The target is an Hsp20/alpha crystallin family protein, and the binder is a nanobody, numbered sequentially along its chain.

Target sequence: MRDIFDFFREMDRIFKDDFFTFDESISPRTDVHDHEDKYIVTFELPGVTKDDIDLNIYDNTIEVTAKREVKDYAKNRYSKESLSYHKVVRLPEEIDADNVKATYKNGILEITVPKKTVKKKKVRIDEQ

Starting nanobody: QVQLVESGGGLVQAGGSLRLSCAASRRISDFPDMAWFRQAPGKEREFVAKIGSGISIKTYGDSVKGRFTISRDKGKNTVYLQMDSLKPEDTAVYYCAASEGPAEDNSPEEFDYWGQGTQVTVSS

Backbone model:
Amino acid sequence: MRDIFDFFREMDRIFKDDFFTFDESISPRTDVHDHEDKYIVTFELPGVTKDDIDLNIYDNTIEVTAKREVKDYAKNRYSKESLSYHKVVRLPEEIDADNVKATYKNGILEITVPKKTVKKKKVRIDEQ
Amino acid sequence: QVQLVESGGGLVQAGGSLRLSCAASRRISDFPDMAWFRQAPGKEREFVAKIGSGISIKTYGDSVKGRFTISRDKGKNTVYLQMDSLKPEDTAVYYCAASEGPAEDNSPEEFDYWGQGTQVTVSS
Repeated sequence: MRDIFDFFREMDRIFKDDFFTFDESISPRTDVHDHEDKYIVTFELPGVTKDDIDLNIYDNTIEVTAKREVKDYAKNRYSKESLSYHKVVRLPEEIDADNVKATYKNGILEITVPKKTVKKKKVRIDEQ
Repeated sequence: QVQLVESGGGLVQAGGSLRLSCAASRRISDFPDMAWFRQAPGKEREFVAKIGSGISIKTYGDSVKGRFTISRDKGKNTVYLQMDSLKPEDTAVYYCAASEGPAEDNSPEEFDYWGQGTQVTVSS
């Protein structure tokens, strides 16, 4: 070792090469608004870009994962370290997963989740 | 005008993994929805997975959720299907599809452009 700064730089490089980012998941603040025909679900996800947001929609469940760059002010480490947001929300009524819409603005992800429509006026057998 | 080309199909043993790729001749961010479908002989096309543009809203067919992952790489203009824990019933021709407008559901009729398909065969 030549000096202590070289030692730390070498150790930091080795740890990052041998050990990928050490991620801690954060449960984002979540609000669910229950409307007659839909849910509006919001997640507070400061410090992400929309391209880093993954929404998995299955059954009545919304799972969000988003990587947050840990060192917003430390530009040389943005690609090496991240915090992850993770939240699973199960909605009480059956949802139409095919028509979910999402927007991200000002650190808030807003998801519009239609409720599955049960058609009360189905064609009767004798009408077809 | 729009071309979708699947690759990565092949023969794999049950429990194995395979990654399909779909390259597009138009920017993949210009399609509101892109999807994977599959078709076994004598069956209708089955929805496998869908990914929305912008925020990656991902939905999966019931038979594949937890095992398959859809993703994309805008730099390579490619959509992927990572298939893990493969079963013999996953044997099918896999098709990449893209929609011109937002897909209202996961039916094949909602998708305007289709690839030629790539065969996936899962042996016991």

All structures and binding changes described here are computed predictions, not laboratory measurements.

The first candidate combines Ile55Phe and Ser56Tyr in CDR2 with Asp105Leu and Asn106Asp in CDR3, and it is predicted to be very damaging. In the baseline, binder Ile55 packs against target Lys50, Ile53, Leu55, Ala102, Thr103 and Tyr104, while binder Ser56 forms a backbone hydrogen bond with Leu55. Binder Asn106 hydrogen bonds to target Asp98, which Asp105 only grazes. The candidate has no reliable bound pose. The aromatic rings may crowd the CDR2 contact and the new aspartate may repel Asp98, but the edits cannot be judged separately.

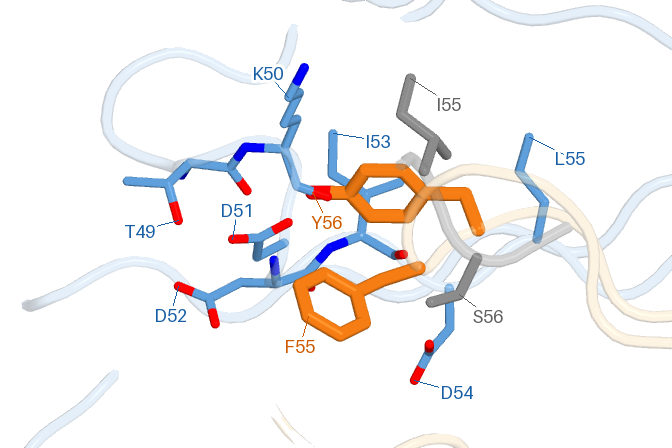
Ile55Phe and Ser56Tyr laid onto the earlier pose near target Lys50, Ile53, Asp54 and Leu55, with old side chains gray, new ones orange and target residues blue. Here and below, any dashes link polar atoms that lie close in one sampled model; the discussion ignores those that don't recur across predictions.

With Ile55Ser alone, predicted affinity decreases sharply, and the model cannot place the binder with confidence. Serine is short and polar, so it probably leaves unfilled the largely nonpolar patch that isoleucine covers around target Ile53, Leu55, Ala102 and Tyr104.

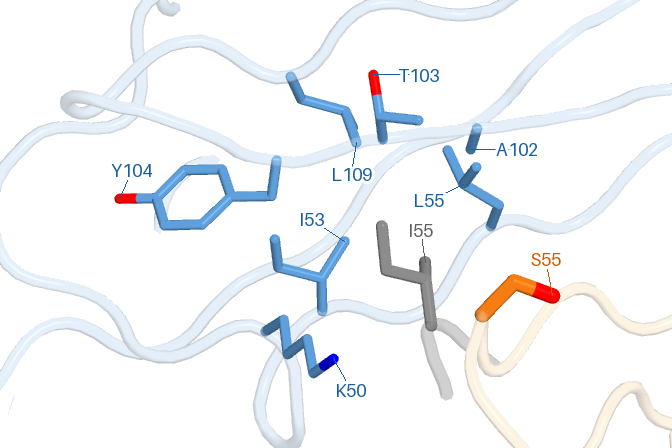
Ile55Ser laid onto the earlier pose among target Ile53, Leu55, Ala102 and Tyr104.

Ile57Tyr, also in CDR2, underperforms badly in silico. Binder Ile57 rests on target Leu55, Lys101 and Ala102, all in strands, whereas the tyrosine version finds no convincing pose. A long, rigid ring with a polar tip may not fit where a compact aliphatic side chain does.

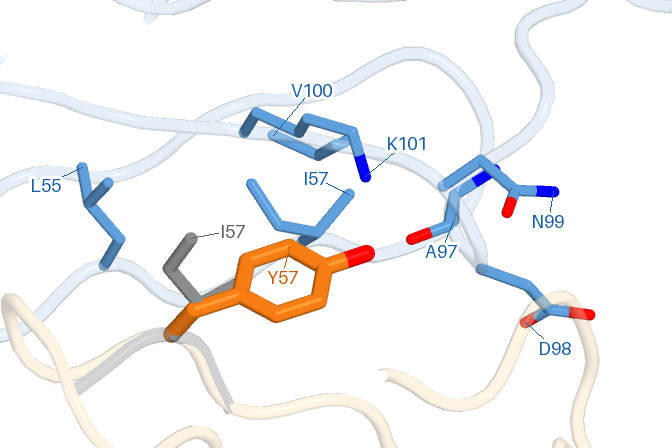
Ile57Tyr laid onto the earlier pose near target Leu55, Ile57, Val100 and Lys101.

The CDR2 edit Gly52Ser is predicted to be helpful, and it enters the baseline. Neither glycine nor serine makes a steady target contact here, and binder Asn106 loses its packing against target Asp98, so the contacts do not explain the gain. One possibility is that replacing a flexible glycine steadies CDR2.

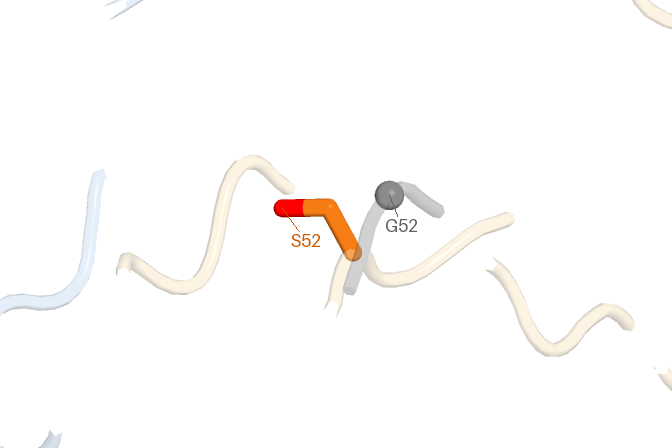
Gly52Ser, with no target residue close enough to be drawn.

Ser56Asp is predicted to be very harmful. In the current baseline, binder Ser56 makes backbone hydrogen bonds with target Ile53 and Leu55, and it also packs against and hydrogen bonds to Asp54. The candidate yields no trustworthy pose. Putting a carboxylate beside Asp54 likely turns a hydrogen bond into repulsion, right where the two backbones pair.

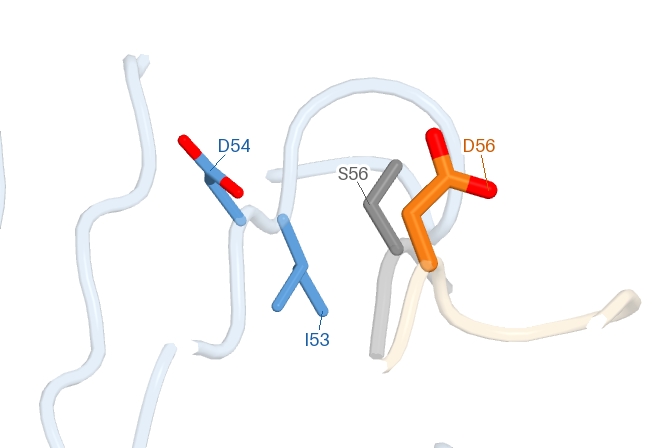
Ser56Asp beside target Ile53 and Asp54.

Next comes Ile55Lys, which underperforms by a wide margin in silico. The baseline isoleucine sits in its mostly hydrophobic patch, which here includes target Leu109, but with lysine the binding mode becomes uncertain. Lysine brings a charge to that nonpolar surface, close to target Lys50. Like serine, it is probably a poor substitute for a branched hydrophobic group.

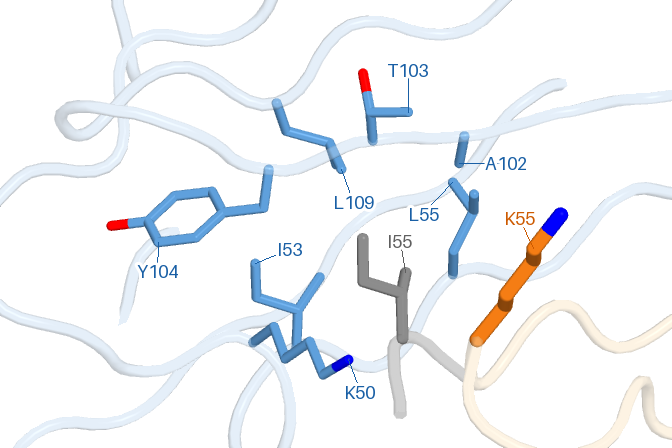
Ile55Lys among target Lys50, Ile53, Leu55, Tyr104 and Leu109.

Asn106Ser in CDR3 brings a large increase in predicted affinity and is carried forward alongside Gly52Ser. Serine keeps the hydrogen bond that asparagine makes to target Asp98, and binder framework residue Lys65 gains packing against target Tyr58. The smaller side chain may satisfy Asp98 while letting the nanobody settle closer, though these modest contact changes only partly explain so large an effect.

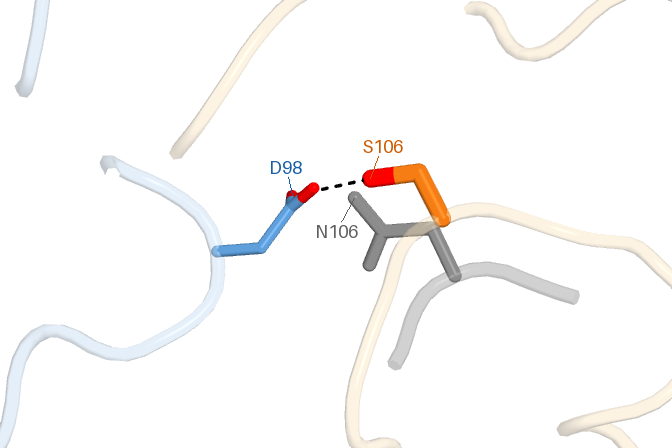
Asn106Ser next to target Asp98.

Together, Gly54Ile, Ser56Asp, Glu104Asn and Ser106Tyr are predicted to be severely damaging. Beforehand, binder Gly54 just brushes target Lys50 and Asp51, and binder Glu104 lightly contacts Asp98 and Asn99, while the two serines hydrogen bond to Asp54 and Asp98. Afterwards there is no dependable pose. Ser56Asp is harmful by itself on the earlier baseline and could account for this, so little can be said about the other edits.

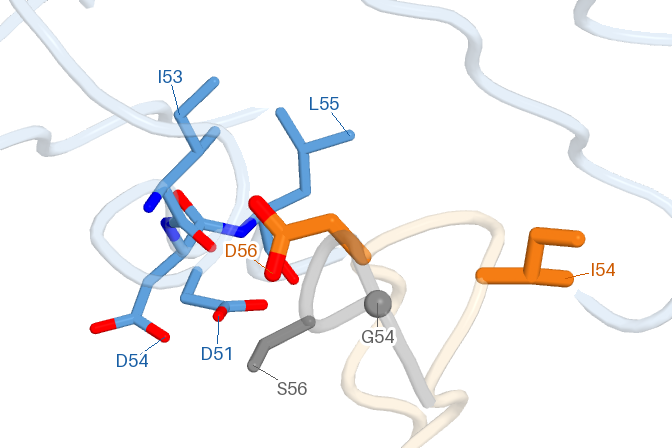
Ser56Asp and Gly54Ile laid onto the earlier pose near target Asp51, Ile53, Asp54 and Leu55.

Predicted affinity also decreases steeply with Ser56Glu. The serine's contacts with target Ile53, Asp54 and Leu55 give way to an uncertain pose. Lengthening the acidic side chain offers no rescue, which suggests that the space beside Asp54 suits a small, neutral hydrogen bond donor.

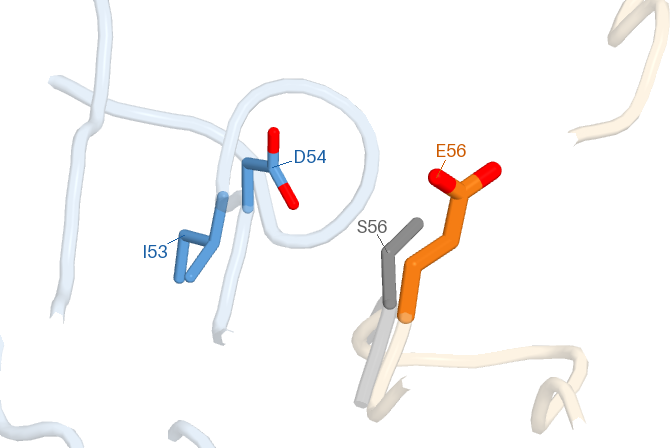
Ser56Glu beside target Ile53 and Asp54.

Asp105Thr in CDR3 is predicted to be harmless but no improvement, so the baseline stays. Binder Asp105 packs against target Asp98, whereas threonine makes only glancing contact. Binder Ser106 gains a backbone hydrogen bond to Asp98, while the salt bridge from binder Lys74 to target Asp51 disappears. These changes may offset one another.

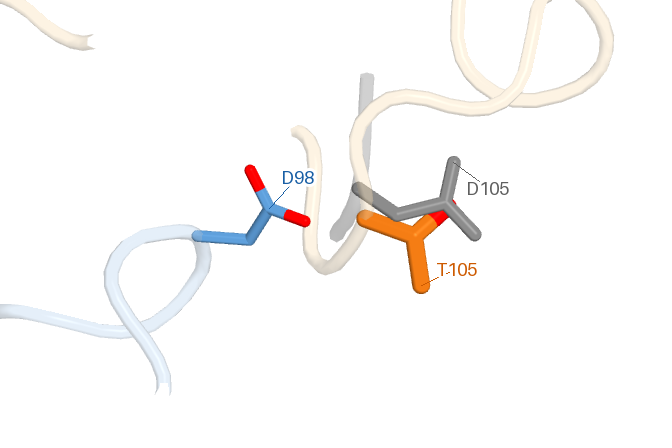
Asp105Thr near target Asp98.

Ile57Tyr, tried on the updated baseline, again underperforms heavily in silico. The isoleucine now packs against target Val100 as well as Leu55, Lys101 and Ala102, and tyrosine once more leaves the complex poorly defined. The same result in both backgrounds supports the idea that the ring is a poor fit for this site.

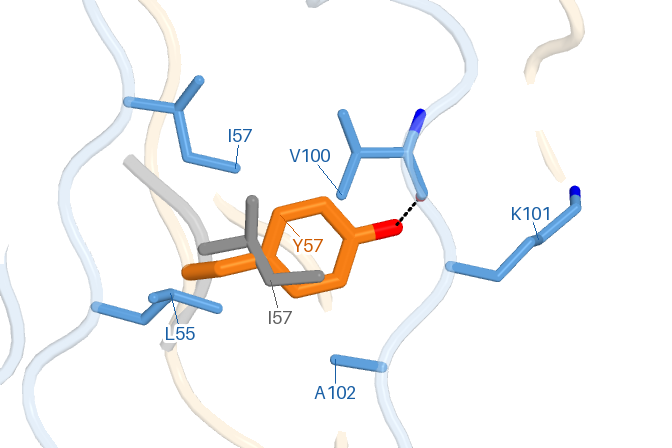
Ile57Tyr near target Leu55, Val100, Lys101 and Ala102.

A candidate carrying Gly54Tyr, Ile55Phe, Ser56Asn and Ser106Glu is predicted to be strongly harmful. No credible pose replaces the baseline's packing at binder Ile55 and its hydrogen bonds at Ser56 and Ser106. Three consecutive CDR2 residues grow larger, and a glutamate is placed where serine meets target Asp98. Crowding and charge repulsion are both plausible, but neither is isolated.

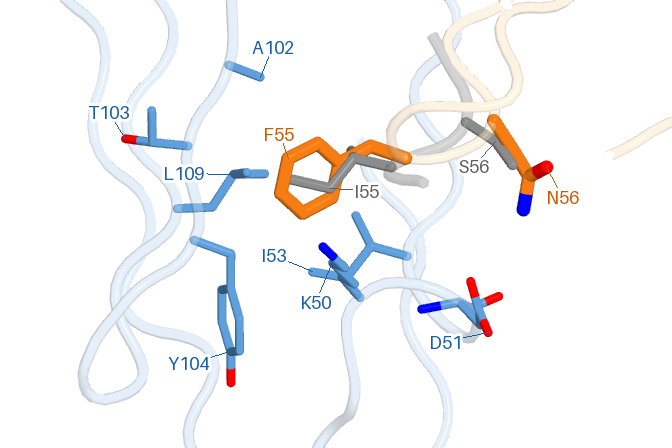
Ile55Phe and Ser56Asn near target Lys50, Ile53, Ala102 and Tyr104.

Ala103Pro in CDR3 is predicted to be tolerated, with essentially no change, and the baseline is kept. Alanine makes only marginal contact with target Asp98, and proline has no steady contact. This position seems to contribute little directly, and the loop appears to accept a more rigid residue.

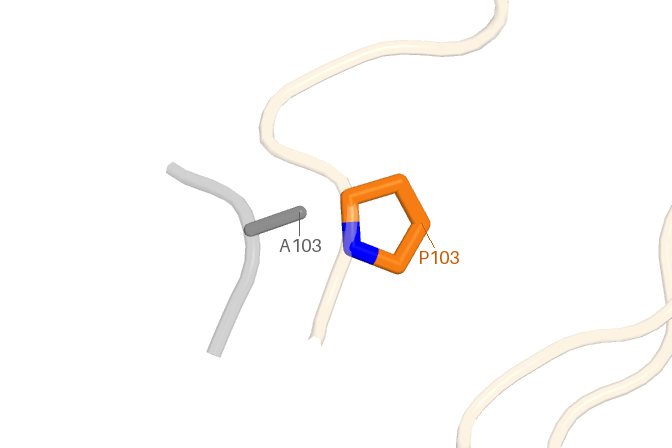
Ala103Pro, with no target residue near enough to be shown.

The combination of Lys50Arg, Ser56Gly, Thr59Leu and Ser106Asp causes a large decrease in predicted affinity. In the baseline, binder Lys50 forms a salt bridge with target Asp98, and binder Thr59 packs against target Ile57 and Ala97. The candidate cannot be confidently positioned. Glycine removes the hydroxyl beside target Asp54, aspartate sets a like charge against Asp98, and arginine and leucine add bulk. Any of these could contribute.

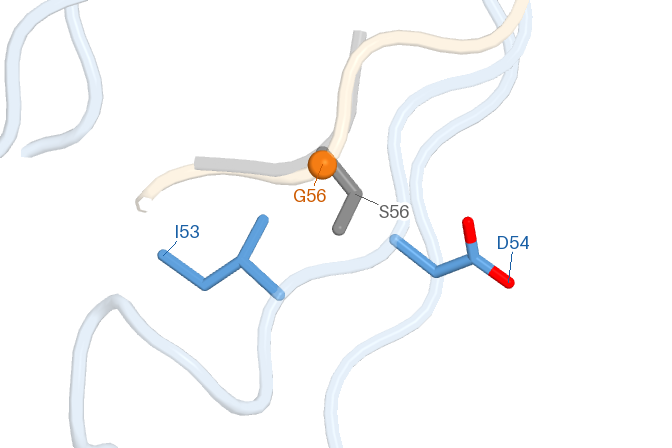
Ser56Gly beside target Ile53 and Asp54.

Pro32Ala in CDR1, joined by Ala103Pro, Glu104Arg and Asp105Thr in CDR3, outperforms the baseline in silico, and all four edits are kept. Binder position 32 makes no steady target contact either way. Pro103 skims target Asp98 and Asn99, Thr105 trades packing on Asp98 for a light touch, and binder Ile55 no longer packs against target Leu55. Arg104 makes a backbone hydrogen bond to Asn99, which the baseline glutamate only grazes. Removing two negative charges and adding a positive one may suit the surface around Asp98, although Arg104 forms no salt bridge. Ala103Pro and Asp105Thr are each neutral alone, which points to the other edits or to a joint effect.

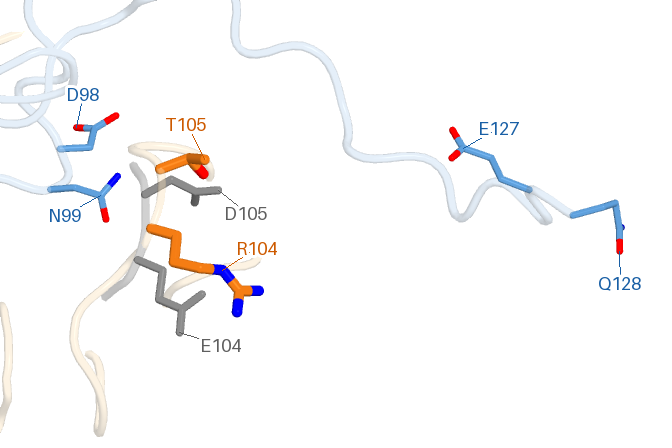
Glu104Arg and Asp105Thr with target Asp98, Asn99, Glu127 and Gln128.

This candidate is the best overall, carrying Pro32Ala, Gly52Ser, Ala103Pro, Glu104Arg, Asp105Thr and Asn106Ser. It is predicted to bind far better than the starting nanobody, with a confidently modelled interface.

Final nanobody: QVQLVESGGGLVQAGGSLRLSCAASRRISDFADMAWFRQAPGKEREFVAKISSGISIKTYGDSVKGRFTISRDKGKNTVYLQMDSLKPEDTAVYYCAASEGPPRTSSPEEFDYWGQGTQVTVSS

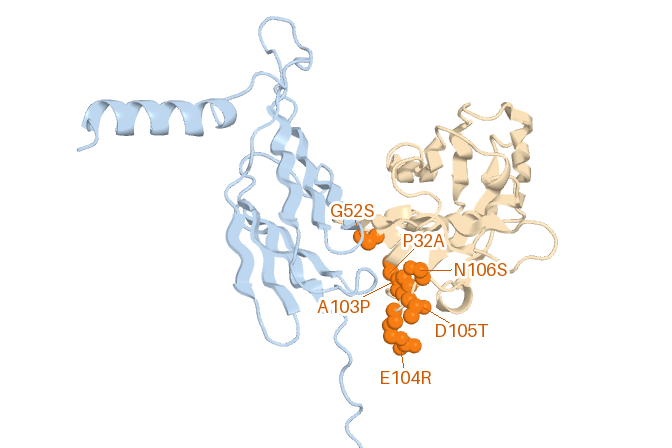
The whole final complex, with the target pale blue, the binder pale orange and side chains that differ from the start as orange spheres.

The predictions favor a binder whose CDR2 pairs with the target strand running from Ile53 to Ile57, through the backbones of binder Ser56 and Lys58. They favor branched aliphatic side chains at binder positions 55 and 57, with Ile55 against target Ile53, Ala102, Tyr104 and Leu109, and Ile57 against Leu55, Val100, Lys101 and Ala102. Between them, a small, neutral serine suits the space beside target Asp54. Serine is also preferred to glycine at binder position 52, apparently for indirect reasons.

Around this core, the favored design meets target acids with lysines, although their individual value is untested: binder Lys50 pairs with Asp98, Lys58 with Asp54, Lys65 with Asp59 and Lys74 with Asp51. In CDR3, the predictions favor a small hydrogen bond donor at position 106 facing target Asp98, and possibly less negative charge nearby, while positions 103 and 105 are more permissive. They disfavor serine or lysine at binder position 55, tyrosine at 57 and acids at 56. Phenylalanine at 55 and acids at 106 are also suspect, but appear only alongside other edits.